# Shaping a nanobody against a Sphingobacterium F5/8 type C domain

The surface covered by this nanobody was made almost entirely of loops, with a mix of hydrophobic, polar and charged side chains. It belonged to an F5/8 type C domain-containing protein from an unclassified Sphingobacterium. Every structure here was predicted, and every outcome was computed from those models rather than measured.

Target sequence: MVDFLHSRPIGKFEPNPSRYLILDLGISKDISKLYYLPARWLGYNGVVTKYRILTSIDGKNYKKINEGKWEKNTNLKILDSLSVKARYVKFEILESIDEAIISEIGVGN

Starting nanobody: QVQLQESGGGLVQAGGSLRLSCAASAADFSSYNMGWYRQAPGKERAAAAAAWSNGFTYAADSVKGRFTISRDNAKNTVYLQMNSLKPEDTAVYYCAAVHERNYDIIYWGQGTQVTVSS

Predicted starting complex, target first:
């Protein structure tokens, strides 16, 4: 159904601008969906509540395609409204409860 | 099944230190993410620190810089070093274990009381 890149945990408490991760799909693909699964075992700690999505064909030049907020809960978060062809998907963490934690994240069509 | 037994709690003066231990009975301890939760009187149980099976660690903002989680997979044990303790750290501290492949099941210890006097 959906190609996932599993990342656990993500977002160190360091002030480093690495509050992001990049999915490399190998080749350019049509992307209509993104899924984010928060950690479910630490209460709401680590839940991403504000995010930005950027994409790239070459891994160097990124274009913002989406940003928004998610409610503070551990439910699976789904973006169904994407419409882009890209190889690289950058997920930026703008706000989170404590250090961000990502149990799973993926994109699909 | 995982069984967890905490130890090391007690009464300590503000500014002091304690080290909590959690002995785990698990066939494959190295595949578990381990955590420490705490519950103060009248409050919900909240995560304080976690150590993933892959070596990442986490500490809640309220204890960051003061509490350090560590694990010893050879001894099936996870530790919580608590420094610079404050009265607001008073709580029952629980060890928790979650398999890296199944986050829907949390195994809990029985808890150990930490009391920080002013």
């Amino acid at each position: 159904m959906v190609d996932f890149l599993h990342s656990r945990p993500i977002g160190k408490f360091e002030p480093n601008p690495s509050r992001y991760l990049i999915l490399d799909l190998g080749i350019s693909k049509d992307i209509s969906k993104l899924y984010y699964l928060p950690a479910r075992w630490l209460g709401y700690n680590g839940v991403v509540t504000k995010y930005r999505i950027l994409t790239s064909i070459d891994g160097k030049n990124y274009k913002k395609i989406n940003e928004g907020k998610w409610e503070k809960n551990t439910n699976l978060k789904i973006l169904d409204s994407l419409s882009v062809k890209a190889r690289y998907v950058k997920f930026e963490i703008l706000e989170s409860i404590d250090e961000a934690i990502i149990s799973e994240i993926g994109v699909g069509n | 099944q995982v069984q967890l037994q905490e130890s090391g709690g007690g009464l300590v003066q503000a500014g002091g230190s304690l080290r909590l231990s959690c002995a785990a009975s698990a066939a494959d301890f190295s595949s578990y993410n381990m955590g420490w939760y705490r519950q103060a009187p009248g409050k919900e149980r909240a995560a304080a620190a976690a150590a993933w099976s892959n070596g990442f660690t986490y500490a809640a903002d309220s204890v960051k810089g003061r509490f350090t989680i560590s694990r010893d997979n050879a001894k099936n044990t996870v530790y919580l070093q608590m420094n610079s303790l404050k009265p607001e750290d008073t709580a029952v501290y629980y060890c928790a274990a979650v398999h890296e492949r199944n986050y829907d099941i949390i195994y809990w210890g029985q808890g150990t009381q930490v009391t920080v006097s002013s």

Each candidate was made from the best design so far, called the parent sequence. Mutations always refer to the nanobody, and numbering is sequential along each chain rather than by an antibody scheme. The starting nanobody could not be placed reliably on the target.

1. Tyr58His, in CDR2, came out behind the starting design in the prediction. Neither version had a dependable position on the target, so contacts could not explain the difference.

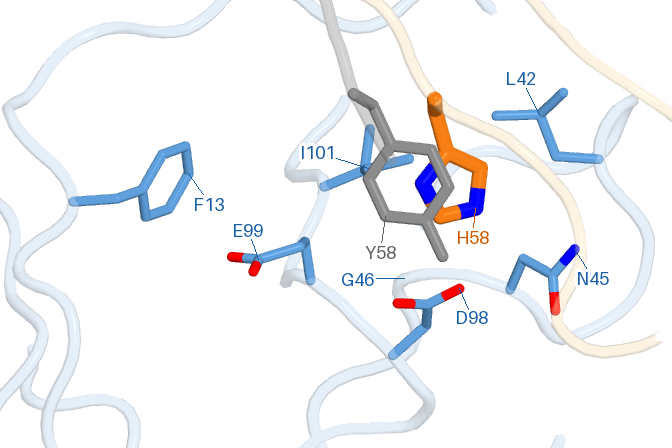
Tyr58His, with the old side chain in gray, the new one in orange and target residues including Asn45, Asp98 and Ile101 in blue. In every panel, a dashed line is a polar contact in that particular model; the discussion ignores those that don't recur across predictions.

2. Asn33His, in CDR1, outperformed the start in silico and became the parent sequence. The model now showed a credible complex, with His33 resting against the target's Trp41. An imidazole ring may have offered that broad indole a better partner than asparagine's small amide.

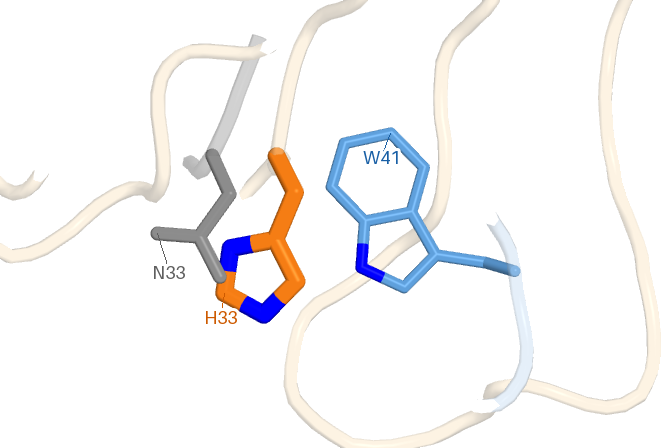
Asn33His beside the target's Trp41.

3. Tyr58Thr ranked far worse. The tyrosine had lain against target residues Leu42, Asn45, Asp98 and Ile101, hydrogen bonding to Asn45 and Asp98. With threonine, the nanobody's placement became uncertain. Its short side chain kept a hydroxyl but probably could not span the same space.

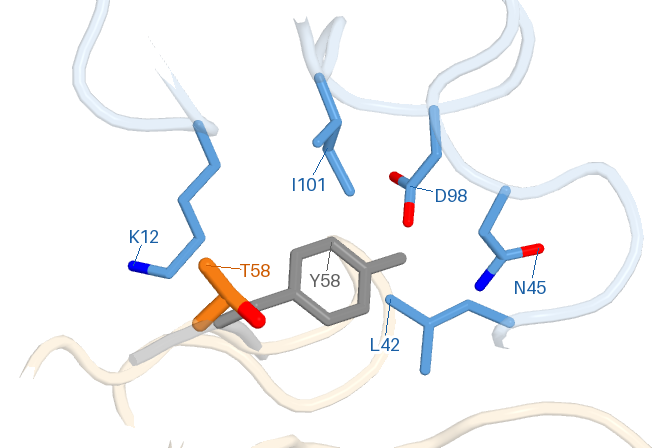
Tyr58Thr overlaid on the earlier pose, with target residues Leu42, Asn45, Asp98 and Ile101.

4. Phe56Trp + Asn102Asp + Tyr103Glu was superior by the score, and all three mutations were carried forward. In CDR2, Phe56 had grazed the target's Gly11, and Trp56 also brushed Pro9. In CDR3, position 102 made no lasting contact either way. Glu103 kept the tyrosine's contact with target Trp41 and added a hydrogen bond to the backbone of target Arg40, while the nanobody's unchanged Asp104 gained a salt bridge to that arginine. This candidate alone could not show which mutation mattered.

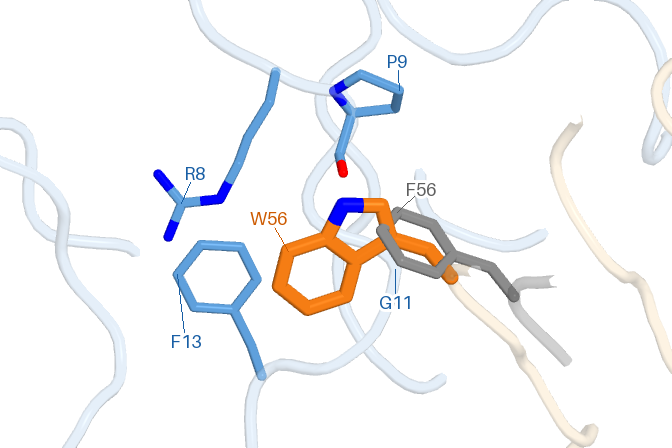
Phe56Trp near target residues Arg8, Pro9, Gly11 and Phe13.

5. Met34Leu, in CDR1, finished about level with the parent sequence and was not kept. Both side chains only skimmed the target's Trp41, consistent with a minor role at the interface. The nanobody's Trp56 settled against target Pro9, to no evident advantage.

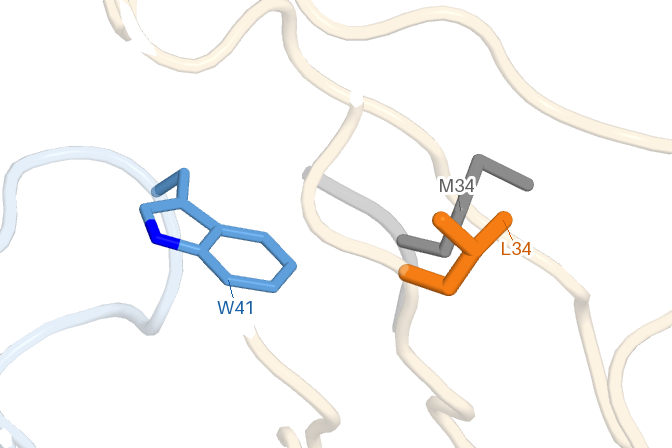
Met34Leu and the target's Trp41.

6. Trp56Asp left the ranking essentially unchanged, so tryptophan stayed. Its faint contacts with target Pro9 and Gly11 disappeared, and aspartate found no regular partner. Tolerance of such a different side chain suggested that position 56 contributed little.

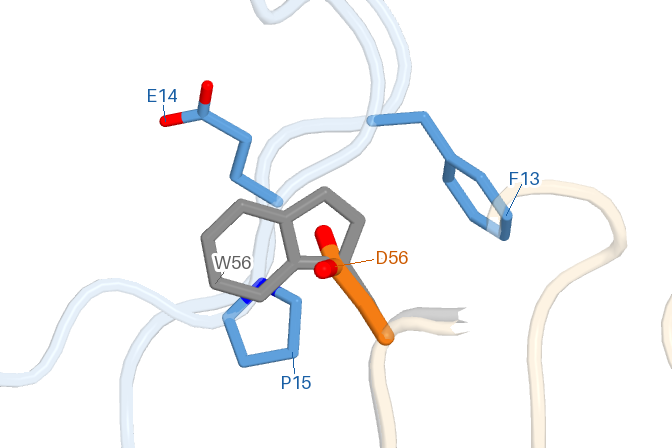
Trp56Asp near target Phe13, Glu14 and Pro15, with the old binder overlaid on the new pose.

7. Tyr58Lys + Val98Leu + Glu103Trp came out far behind in the prediction. In the parent sequence, Tyr58 had hydrogen bonded to target Asn45 and Asp98, while CDR3 residues Val98 and Glu103 both met target Trp41. The candidate had no trustworthy placement, and with these positions altered together, no single mutation could be blamed.

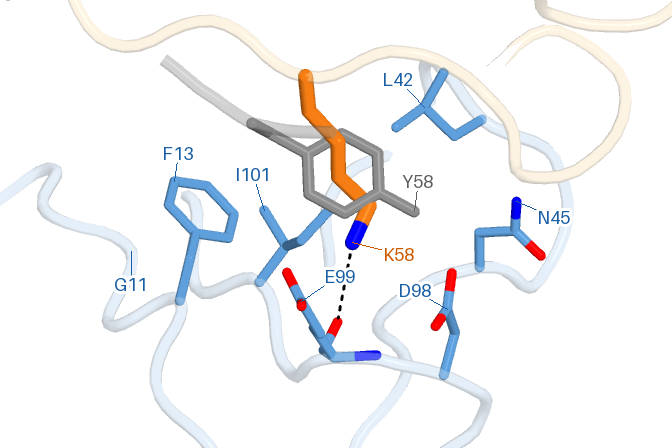
Tyr58Lys among target residues including Asn45, Asp98 and Ile101.

8. Glu103Ile underperformed in silico. Glutamate's hydrogen bond to the target's Arg40 backbone and its packing against Trp41 gave way to glancing contacts with target Leu37, Trp41 and Ser103. An isoleucine side chain cannot hydrogen bond, and its branched shape may also have fitted less well.

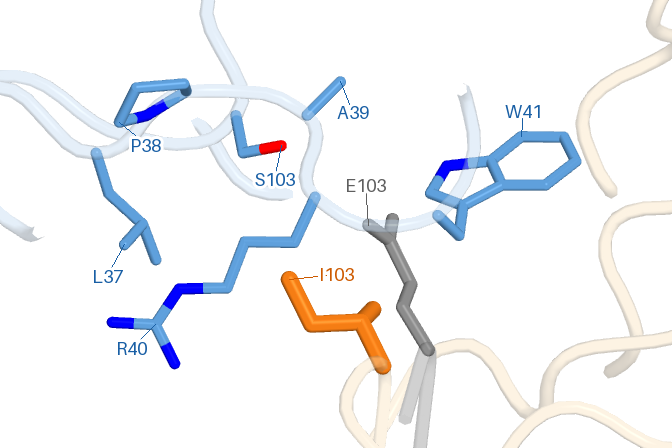
Glu103Ile with target residues including Leu37, Arg40, Trp41 and Ser103.

9. Val98Leu on its own was far inferior by the score. Valine had sat against the target's Trp41, whereas the leucine version could not be positioned with confidence. The space was probably too tight for a longer side chain. This mutation was therefore enough to cause a large drop, although that did not clear its companions in candidate 7.

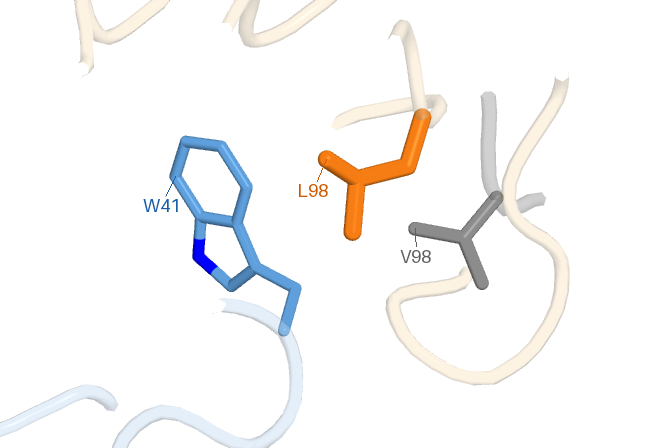
Val98Leu next to the target's Trp41.

10. Tyr58Phe ranked worse than the parent sequence. The ring still lay against target Asn45, Asp98 and Ile101, but removing the hydroxyl removed the hydrogen bonds to Asn45 and Asp98. This partly polar patch seemed to reward a polar group on the ring.

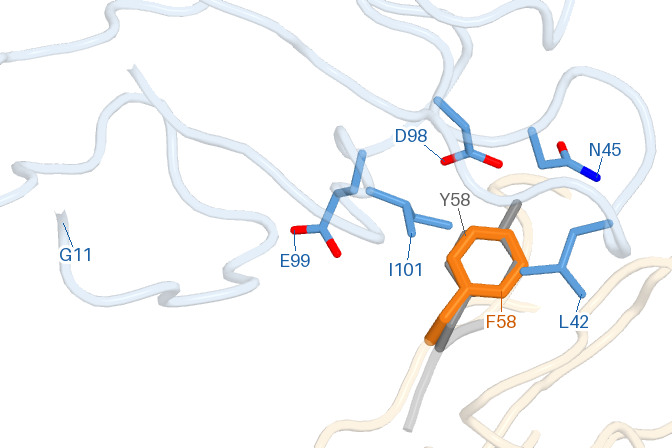
Tyr58Phe with target residues including Asn45, Asp98 and Ile101.

11. Thr57Tyr, in CDR2, roughly tied with the parent sequence and was left out. Either residue made only passing contact with the target's Lys12, so the larger ring apparently found little to do. A new hydrogen bond from framework Tyr37 to the target's Leu42 backbone brought no clear gain.

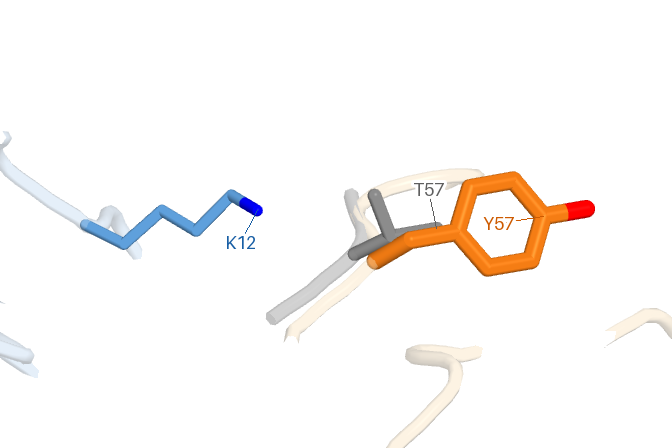
Thr57Tyr beside the target's Lys12.

12. Glu103Tyr, a return to the original residue, came out behind in the prediction. Tyrosine still leaned on target Trp41 but lacked the hydrogen bond to the target's Arg40 backbone. This isolated glutamate as a useful part of candidate 4 and, together with the isoleucine result, pointed to its polar contact as a likely reason.

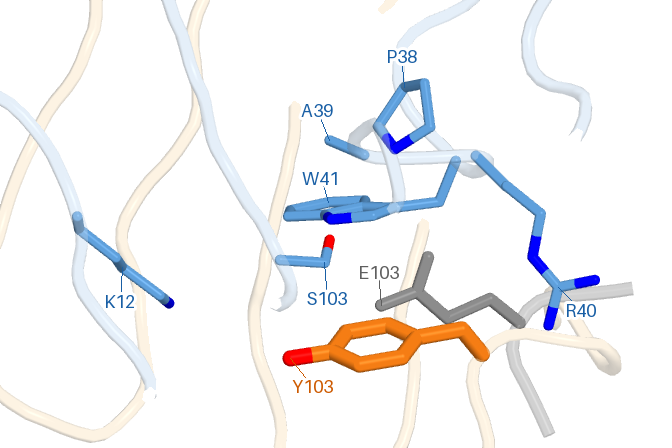
Glu103Tyr with target residues including Arg40 and Trp41.

13. Tyr58His, tried again in the newer background, outperformed the parent sequence in silico and replaced it. Histidine kept the hydrogen bond to target Asn45 and the packing against Asn45 and Ile101, but lost tyrosine's contacts with target Asp98. Those changes did not explain the gain. The same mutation had fallen behind in candidate 1, so its value evidently depended on the rest of the nanobody.

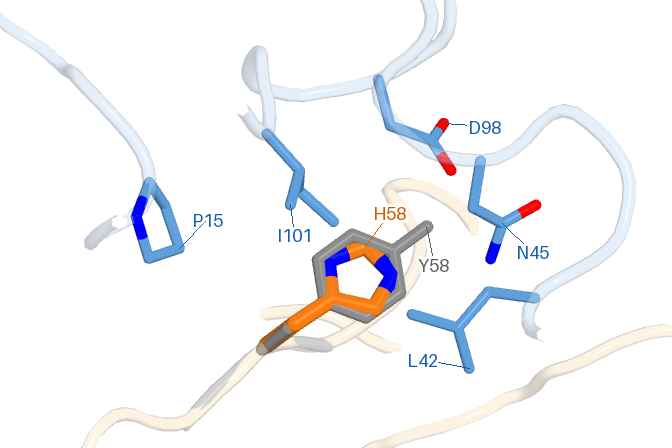
Tyr58His near target Asn45, Asp98 and Ile101, with the old binder overlaid on the new pose.

14. Trp52Phe + Trp56Met + Val98Phe ranked far worse. Beforehand, CDR2's Trp52 had covered target Trp41, Leu42 and Ile101, Trp56 had met target Lys12, and Val98 had met target Trp41. Afterward, no reliable complex emerged. Crowding at position 98 would fit the leucine result, but shrinking the ring at 52 or changing 56 could also have contributed.

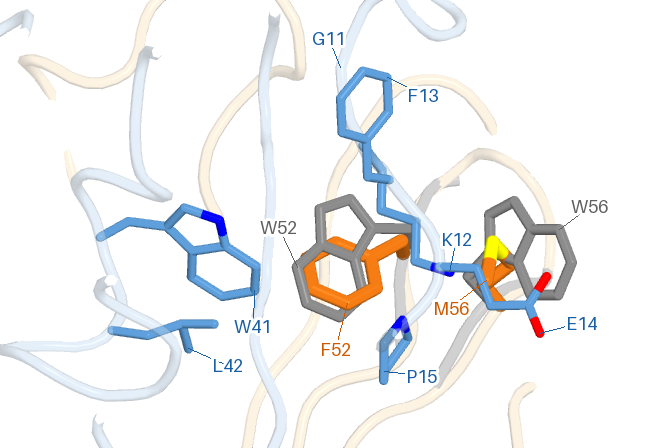
Trp52Phe + Trp56Met overlaid on the earlier pose, with target residues including Lys12, Trp41 and Leu42.

15. Gly35Ser, in CDR1, came out ahead in the prediction and was adopted. Glycine had scarcely reached the target's Trp41, whereas serine nestled against it, plausibly filling a small gap. The nanobody's Tyr37 also gained a hydrogen bond to the target's Leu42 backbone. Since that bond had appeared without benefit in candidate 11, the closer packing seemed the likelier explanation.

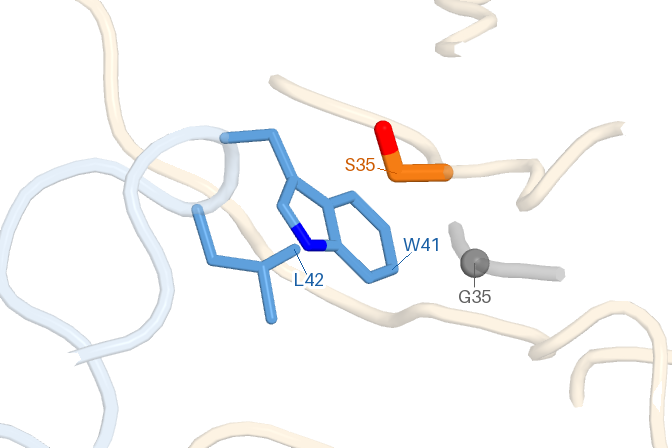
Gly35Ser with the target's Trp41 and Leu42.

16. His58Tyr was inferior by the score, and histidine stayed. Both rings contacted target Asn45, Asp98 and Ile101 and hydrogen bonded to Asn45. Tyrosine even added a hydrogen bond to Asp98, so the contacts again failed to account for the preference, although it agreed with candidate 13.

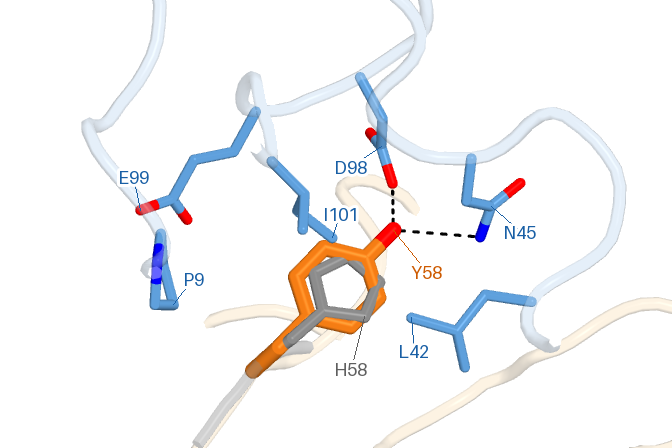
His58Tyr near target Asn45, Asp98 and Ile101, with the old binder overlaid on the new pose.

The best design overall was candidate 15, carrying Asn33His + Gly35Ser + Phe56Trp + Tyr58His + Asn102Asp + Tyr103Glu. It ranked far better than the start, and its interface was predicted with moderate confidence.

Final nanobody: QVQLQESGGGLVQAGGSLRLSCAASAADFSSYHMSWYRQAPGKERAAAAAAWSNGWTHAADSVKGRFTISRDNAKNTVYLQMNSLKPEDTAVYYCAAVHERDEDIIYWGQGTQVTVSS

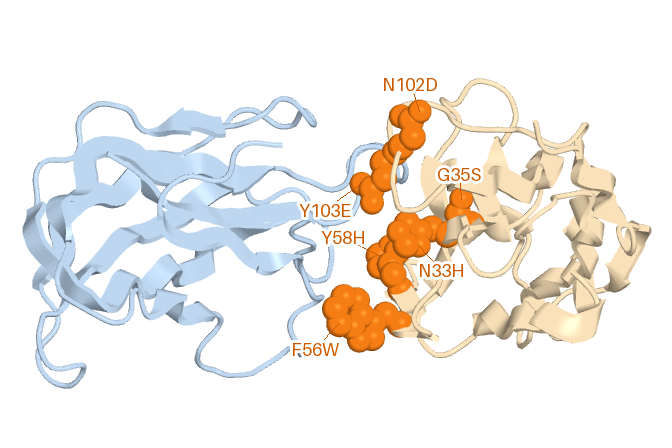
The final complex, with the target in pale blue, the nanobody in pale orange and side chains that differ from the start as orange spheres.

Above all, the predictions favored a close fit around the target's Trp41 and Leu42. Nanobody residues His33, Ser35, Ala50, Trp52, Val98, Glu103 and Ile106 surrounded the tryptophan, while Tyr37 hydrogen bonded to the backbone of its loop. The preferred choices were a histidine ring at 33, a small serine at 35 and a compact valine at 98. Glutamate beat isoleucine and tyrosine at 103, although its hydrogen bond to target Arg40 was absent from the final model.

Beside the target's Asn45, Asp98 and Ile101, the predictions favored a ring able to hydrogen bond at nanobody position 58, with histidine ahead of tyrosine in the later designs. Modelled salt bridges joined the nanobody's Asp104 to target Arg40 and its Lys64 to target Glu99, though neither was tested by mutation. Nanobody positions 34, 56 and 57 tolerated the single replacements tried. The changes to avoid, by these predictions, were extra bulk at 98, a short side chain or purely hydrophobic ring at 58, and giving up glutamate at 103.